Scientist: The target here is an acyl carrier protein from Actinomycetes, and its most distinctive residue is the serine that carries the phosphopantetheine arm. The binder is a nanobody that sits over that serine. These are the two sequences, each numbered straight along its chain.
Target: MASIPQLGALEIAPLARDAWTEVLGHDRFTDQDFFFSVGGNSLAAIRLMRLLGGQLGVRLPVRMLFEQQSVELLAETAAAHLRELAVEDGAEPSQVQEEQAR
Starting binder: EVQLVESGGGLVQAGGSLRLSCVASGITVSSAFLAWYRQPPGNERDWVATIDDVLILYADSVKGRFTVSRDNAKNTLYLQMNSLEPEDTATYYCWDVRRNIWGQGTLVTVSS

Backbone model:
């Protein structure tokens, strides 16, 4: 299995933007628009989080979109989620391993 | 103009039940995209449930305990809350998702 690089919000935003475009069927939005204001509904939200999660190699809970509703906010929250999952996997990131050893 | 008015909050013992109401004007509840959110004291607003013309979705923390329903004759959205826990203590808000319009909220306090 190939390792997946840790992505930040800047790298996730274009992936989220593309996923929004695919799920909504149009690209008439900005990174600050709310998903549900530009044509999203509950089913589209489920499809979006599955699509984006697949691109990131993780499961993204749909709650994340209902609480962080723009491309910009979703990218920031998804990046934080990836960092959280990396800590739980017990990899040896230098900062976190030092804290756990204490 | 769209207005949402929540009511039905109060003090209840753990294990108890409450039903919250959100009376709407300026929209038709039966076809609206509406949600319940809650804000615990000193915390951010958390998603509780969403209802649109396709699905009803619930946050994992309330699944099986909370039920969303509509009364078209009264143009009202309900949140039936059963098996309440102290962690459910919050101000509960009704939200018009499409228009980004919030009600004023109704306080629910669940005591041990």
């Amino acid at each position: 299995m190939a390792s997946i690089p840790q992505l930040g919000a800047l790298e996730i935003a274009p992936l989220a933007r593309d996923a929004w475009t695919e799920v909504l069927g149009h690209d008439r939005f900005t990174d600050q628009d709310f998903f549900f204001s530009v044509g999203g509904n509950s089913l589209a939200a489920i499809r979006l989080m599955r699509l984006l999660g697949g691109q990131l190699g993780v499961r993204l809970p749909v709650r994340m979109l209902f609480e962080q509703q723009s491309v910009e906010l979703l990218a920031e929250t998804a990046a934080a989620h990836l960092r959280e999952l990396a800590v739980e996997d017990g990899a040896e990131p230098s900062q976190v391993q030092e804290e756990q050893a204490r | 103009e769209v207005q949402l008015v929540e009511s039905g909050g109060g003090l209840v013992q753990a294990g108890g039940s409450l039903r919250l109401s959100c009376v709407a004007s300026g929209i038709t509840v039966s076809s609206a995209f509406l949600a319940w959110y809650r804000q615990p004291p000193g915390n951010e607003r958390d998603w509780v449930a969403t209802i649109d013309d396709v699905l009803i979705l619930y946050a994992d923390s309330v699944k099986g305990r909370f039920t969303v329903s509509r009364d078209n004759a009264k143009n009202t959205l309900y949140l039936q809350m059963n098996s309440l826990e102290p962690e459910d203590t919050a101000t509960y808000y009704c939200w018009d998702v499409r228009r980004n319009i919030w009600g004023q909220g109704t306080l629910v306090t669940v005591s041990s």
The serine is S42 of the target. What surrounds it, and how far can we trust the picture?

Colleague: The structures and outcomes here are all computed, not measured in a binding experiment. In the starting model, the side chain of binder D52 hydrogen-bonds to S42, side chain and backbone both. Around that sits a greasy surface: target F36, L43, I46, V62 and F66. Binder L55 and L57 in CDR2, F33 in CDR1 and V97 in CDR3 all lie against parts of it. This starting design is the first baseline.

Scientist: Take N100T, in CDR3. How does it change predicted binding?

Colleague: It is predicted to leave binding about as it was, so the baseline stays. N100 only grazes target F34, while T100 rests properly against it. Elsewhere, binder V54 loses its contact with L43. My inference is that the small gain and the small loss roughly cancel.

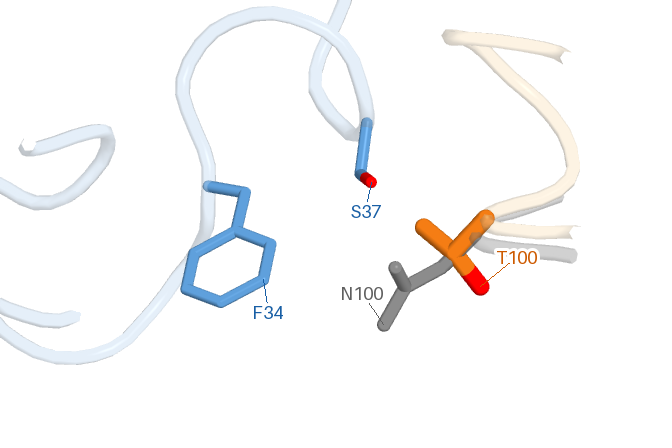
Close-up of N100T near target F34 and S37, with the old side chain in gray, the new one in orange and the target in blue. Dashes in these pictures mark polar contacts in a single prediction; only those that persist from model to model count as bonds in the text.

Scientist: Is predicted binding lost with D52Y/L55I/R98S, two changes in CDR2 and one in CDR3?

Colleague: Yes, it is predicted to fall heavily, and the baseline stays. D52 holds S42, L55 covers S42 and L43, and the R98 side chain hydrogen-bonds to the backbone of F36 and G40. The variant has no reliable modelled pose, so its new contacts can't be read. Tyrosine lacks aspartate's charge and serine is far shorter than arginine, so lost polar anchoring is a plausible cause, but the three can't be separated.

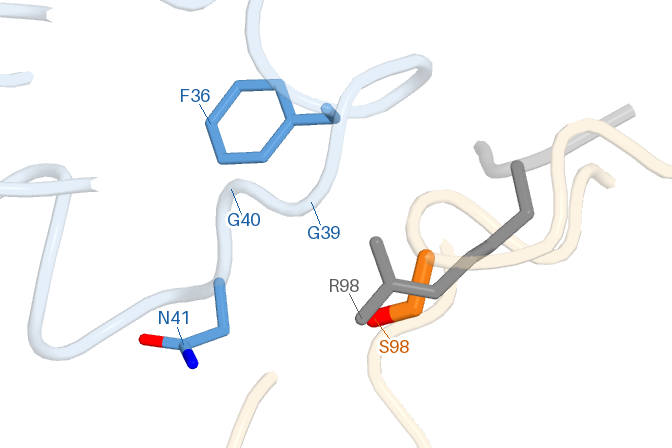
Close-up of R98S near target F36, G39, G40 and N41.

Scientist: Help me understand F33P/L55G/R98L. How well does the binder recognise the target in the predictions?

Colleague: Predicted recognition suffers badly; the baseline is unchanged. F33 lies against F36 and N41, L55 against S42 and L43, and R98 holds the F36 and G40 backbone. Again the model can't place the variant dependably. Leucine can't replace arginine's side-chain hydrogen bonds, which may contribute, but the blame is shared among three substitutions.

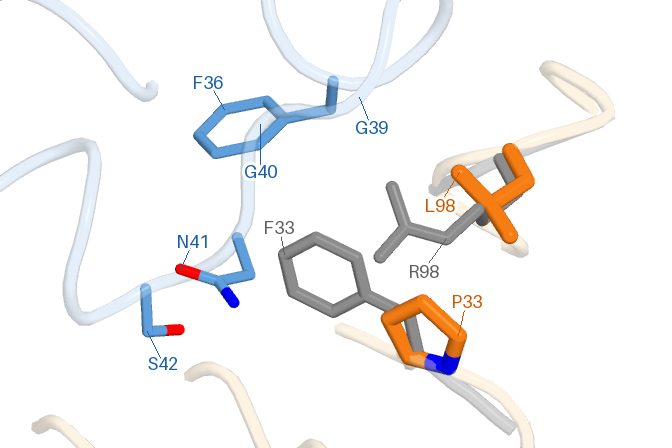
Close-up of R98L and F33P, laid onto the earlier design's pose, near target F36, G39, G40, N41 and S42.

Scientist: Now L55G by itself. How does it change predicted binding?

Colleague: It is predicted to weaken binding, plainly but not drastically, so L55 stays. The leucine covers S42 and L43; the glycine merely brushes S42. Glycine has no side chain to bury, which probably explains the loss in this setting.

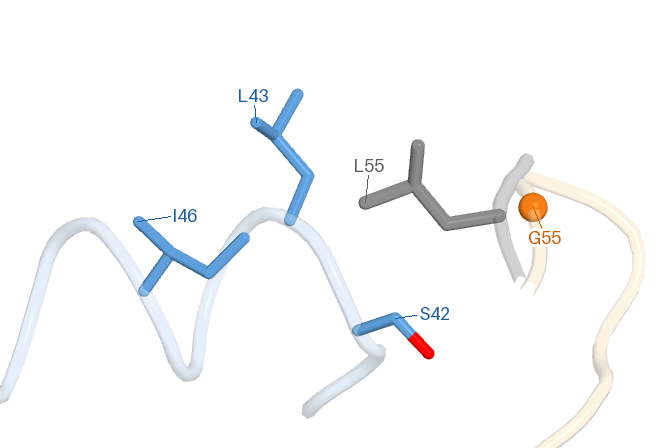
Close-up of L55G near target S42, L43 and I46.

Scientist: Is predicted binding lost with F33P/L55G/L57I?

Colleague: Yes, by a wide margin, and the baseline holds. F33 touches F36 and N41, L55 touches S42 and L43, and L57 reaches S42, I46 and F66. No trustworthy pose comes out for the variant. L55G alone costs less than this, so the extra damage presumably comes from F33P, L57I or the combination.

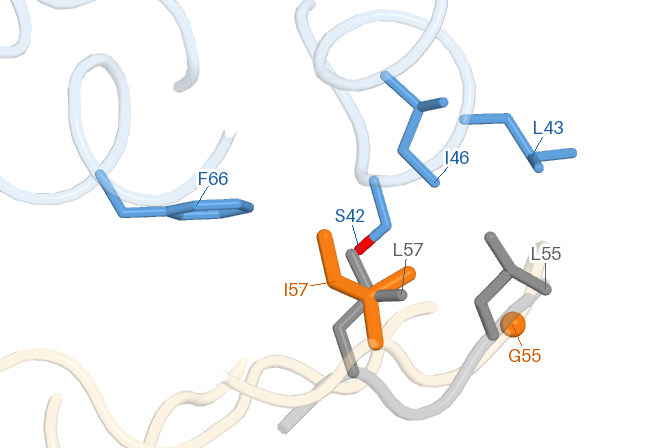
Close-up of L57I and L55G near target S42, L43, I46 and F66.

Scientist: What about V54P/L57H, both in CDR2? How well is the target recognised?

Colleague: Predicted recognition is far poorer, so neither is kept. V54 sits on L43, and L57 on S42, I46 and F66. The variant's pose is too uncertain to interpret. Histidine is more polar than leucine and should suit that greasy patch less, though V54P may matter as much.

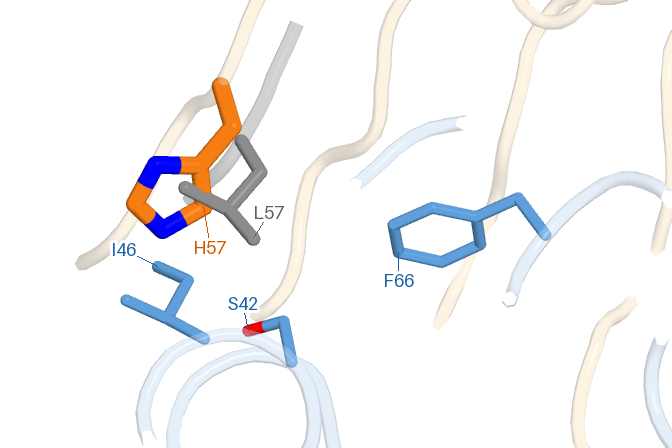
Close-up of L57H near target S42, I46 and F66.

Scientist: And L55N/R98W/N100D? How does that set change predicted binding?

Colleague: It is predicted to erode binding severely; the baseline stays. L55 covers S42 and L43, R98 holds the backbone of F36 and G40, and N100 grazes F34. The model finds no dependable arrangement for the replacements. Asparagine is a polar stand-in for a greasy leucine, one likely cost among three that can't be told apart.

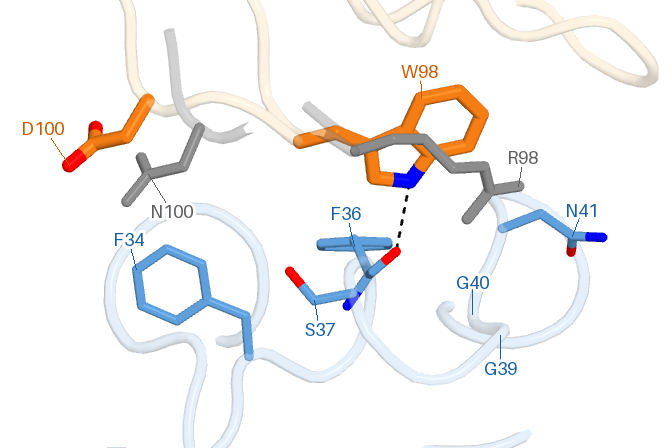
Close-up of R98W and N100D near target F34, F36, S37, G39, G40 and N41.

Scientist: Is predicted binding lost with L57Y alone?

Colleague: Yes, very largely, and L57 is retained. Here a single substitution is responsible. L57 fits against S42, I46 and F66, whereas Y57 leaves the model without a firm pose. Tyrosine is bulkier and carries a hydroxyl, so it probably fits poorly where leucine sits.

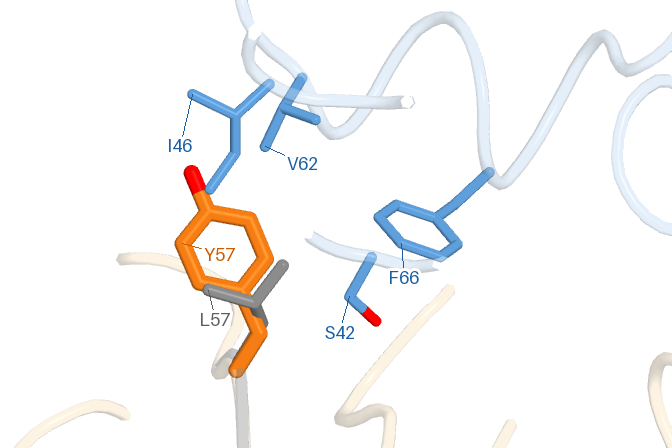
Close-up of L57Y, laid onto the earlier design's pose, near target S42, I46, V62 and F66.

Scientist: Consider R98F, also alone. What happens to recognition?

Colleague: It is predicted to suffer greatly, so R98 stays. The arginine side chain hydrogen-bonds to the backbone of F36 and G40. Phenylalanine's side chain can't form hydrogen bonds like these, the likeliest reason for the drop, although the variant's own pose is unreliable.

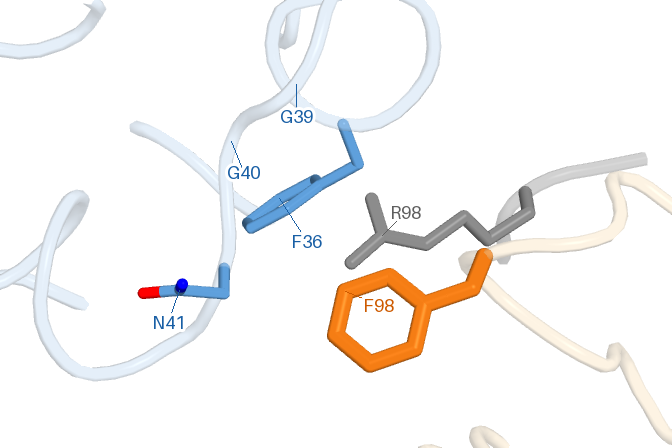
Close-up of R98F near target F36, G39, G40 and N41.

Scientist: How does F33L, in CDR1, change predicted binding?

Colleague: It is predicted to strengthen binding, and L33 joins the baseline. F33 touches F36 and N41; L33 keeps only F36, but the whole pose shifts. Binder Y37 gains a hydrogen bond to Q69, V54 reaches S42 and L55 reaches I46. In exchange, W47 loses V62 and its backbone hydrogen bond to E67, while D46 moves away from E67, a like charge. The smaller leucine may let the binder settle differently.

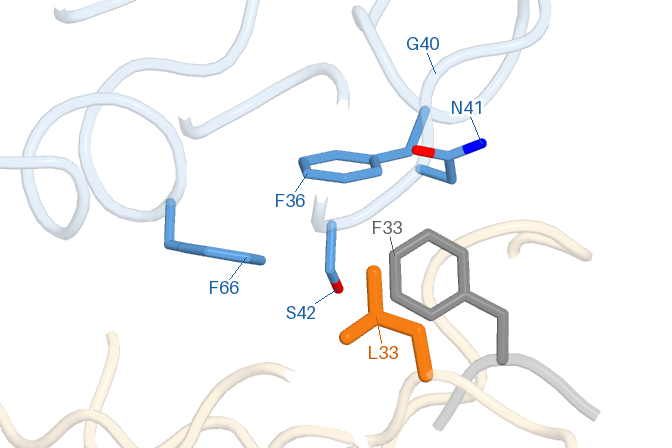
Close-up of F33L near target F36, G40, N41, S42 and F66.

Scientist: Is predicted binding lost with L33Y/Y58V on that new baseline?

Colleague: Yes, it drops sharply, and L33 and Y58 remain. L33 rests on F36, and Y58 in CDR2 only skims R63. With no credible pose, the new contacts are unknown. Tyrosine brings back bulk and adds a hydroxyl at 33, a possible cause, but Y58V isn't ruled out.

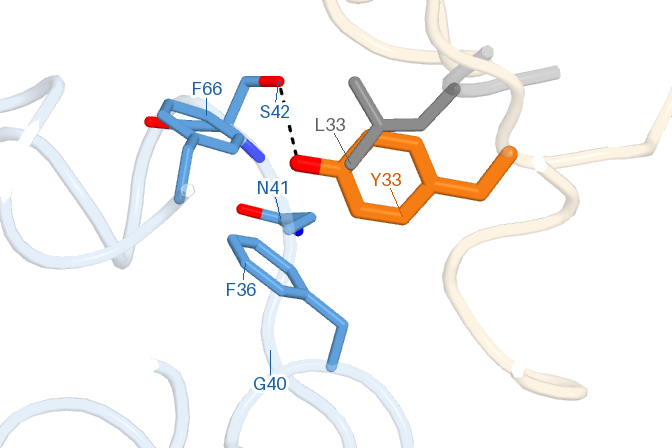
Close-up of L33Y near target F36, G40, N41, S42 and F66.

Scientist: Next, T50V/D52Y/R98Q. How does the binder fare at recognising the target?

Colleague: Much worse, according to the predictions, so the baseline stands. T50 lies on F66, the D52 side chain hydrogen-bonds to S42, and the R98 side chain to the backbone of G40. The variant can't be placed with confidence. Losing aspartate's charge beside S42 is a reasonable suspect, not a proven one.

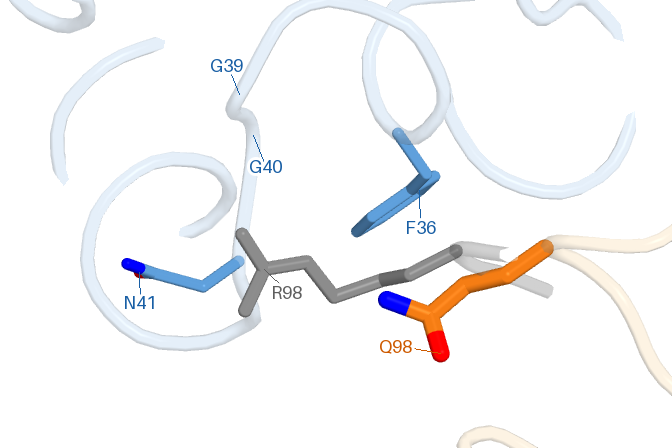
Close-up of R98Q near target F36, G39, G40 and N41.

Scientist: How does T28D/D53N/V97L change predicted binding?

Colleague: It is predicted to improve binding, and all three substitutions are carried forward. Positions 28 and 53 have no steady target contact before or after. V97 touches F36; L97 touches both F36 and F66. L55 loses V62 and W95 loses F34. Leucine's larger greasy side chain plausibly helps, but the other two haven't been tested separately.

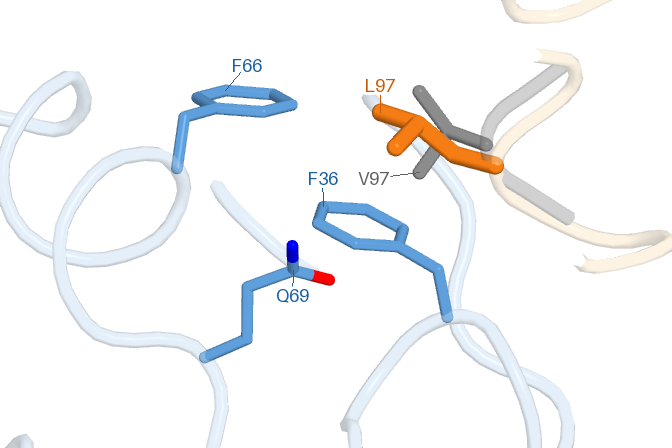
Close-up of V97L near target F36, F66 and Q69.

Scientist: Is predicted binding lost with T50P/D52E/L97W?

Colleague: Yes, heavily, and the baseline is kept. T50 sits on F66, D52 bonds to S42, and L97 covers F36 and F66. The model offers no solid pose. Glutamate keeps the charge but is longer, and tryptophan is much larger than leucine, so a size mismatch is possible at either place.

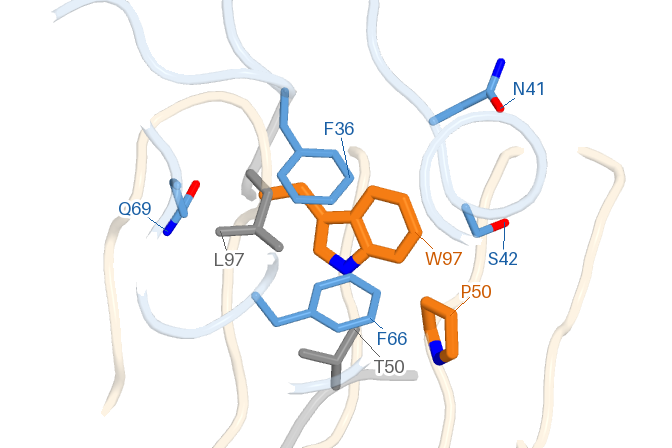
Close-up of L97W and T50P near target F36, N41, S42, F66 and Q69.

Scientist: What do L55I/L97M do to recognition?

Colleague: Predicted recognition is worse, though not drastically, so both leucines stay. I55 keeps S42 and F66 but loses I46. M97 still touches F36 and F66. The lost I46 contact may account for the drop, but M97 could also contribute.

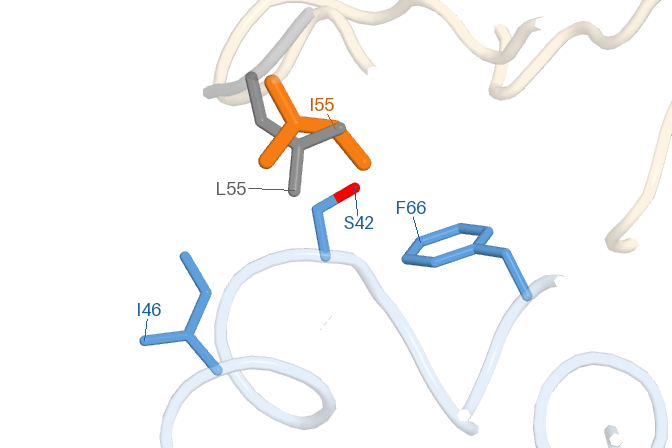
Close-up of L55I near target S42, I46 and F66.

Scientist: How does D52L/L97I change predicted binding?

Colleague: It is predicted to damage binding badly, and the baseline stays. D52 hydrogen-bonds to S42, and L97 covers F36 and F66. The variant has no pose worth reading. Leucine's side chain can't hydrogen-bond to the serine, a likely cost, with L97I a possible accomplice.

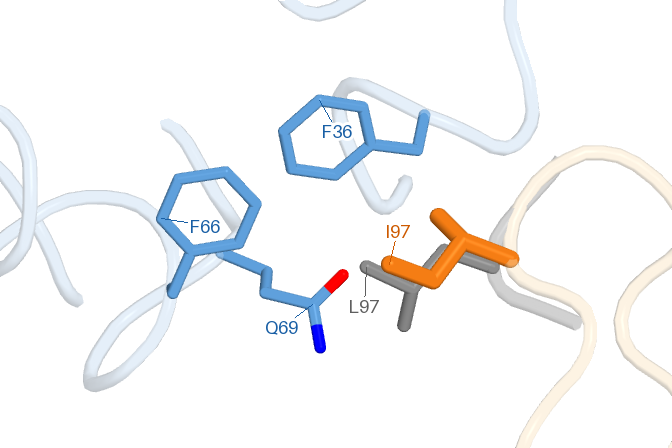
Close-up of L97I, laid onto the earlier design's pose, near target F36, F66 and Q69.

Scientist: Is predicted binding lost with L55G/R98Q?

Colleague: No, it is predicted to be gained, and both join the baseline. L55 covers S42, I46 and F66, while G55 only brushes S42. The R98 side chain's bond to the G40 backbone goes; instead, Q98 uses its own backbone to hydrogen-bond to S37. The pose shifts: Y37 now lies on F66 and W47 regains its backbone bond to E67, but D46 is again near that like charge. V54 loses S42, L57 loses V62, and D60 loses a salt bridge with R63. The contacts don't settle why the balance is favorable, especially as L55G alone was unfavorable on the first baseline.

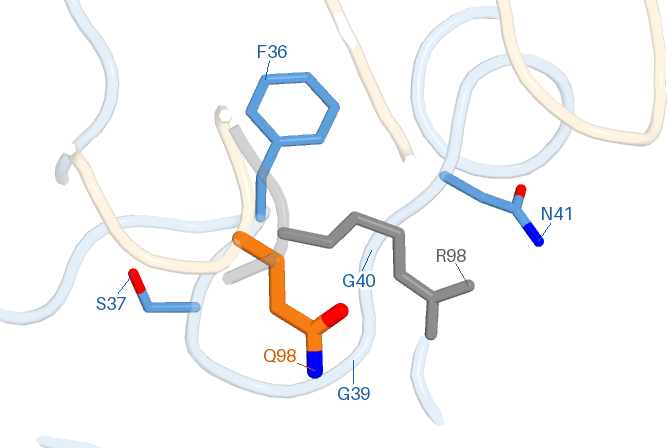
Close-up of R98Q near target F36, S37, G39, G40 and N41.

Scientist: So which design ends up best?

Colleague: This last one, predicted to be far better than the start. It carries T28D/F33L/D53N/L55G/V97L/R98Q.
Final binder: EVQLVESGGGLVQAGGSLRLSCVASGIDVSSALLAWYRQPPGNERDWVATIDNVGILYADSVKGRFTVSRDNAKNTLYLQMNSLEPEDTATYYCWDLQRNIWGQGTLVTVSS

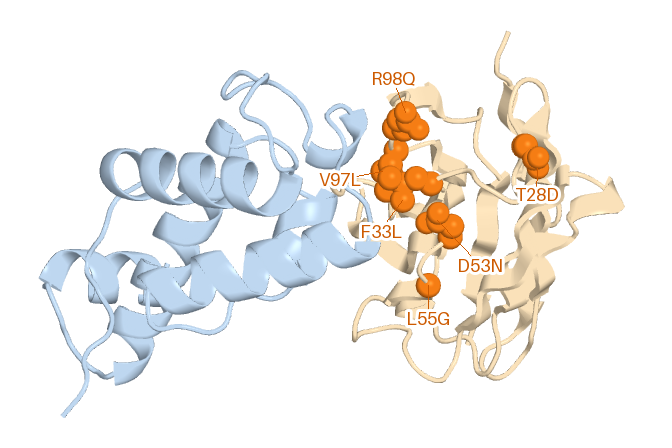
The whole final complex, with the target in pale blue, the binder in pale orange and the side chains that differ from the start as orange spheres.

Scientist: What, then, does this target want from a binder?

Colleague: The predictions favor a greasy surface with a few well-placed polar contacts. L57 should stay leucine, against S42, I46 and F66: tyrosine alone fails there, and isoleucine and histidine appear only in failing combinations. At 33, leucine beats phenylalanine against F36. At 97, leucine spans F36 and F66, though its benefit was never isolated.

Keep D52 for S42. Tyrosine, glutamate and leucine all sit in losing sets, but none was tested alone. T50 on F66 and V54 on L43 carry the same caution. W47 and Y37, never varied, support the area around F66, E67 and Q69.

Position 98 depends on context. Phenylalanine alone fails; glutamine fails in one combination and succeeds with L55G. Position 55 does too, since glycine hurts in one setting and is accepted in another. At 100, asparagine and threonine look equivalent beside F34.

Avoid oversized or polar side chains at 57, and don't give up the aspartate at S42 lightly. D46 near E67 remains an untested weak spot.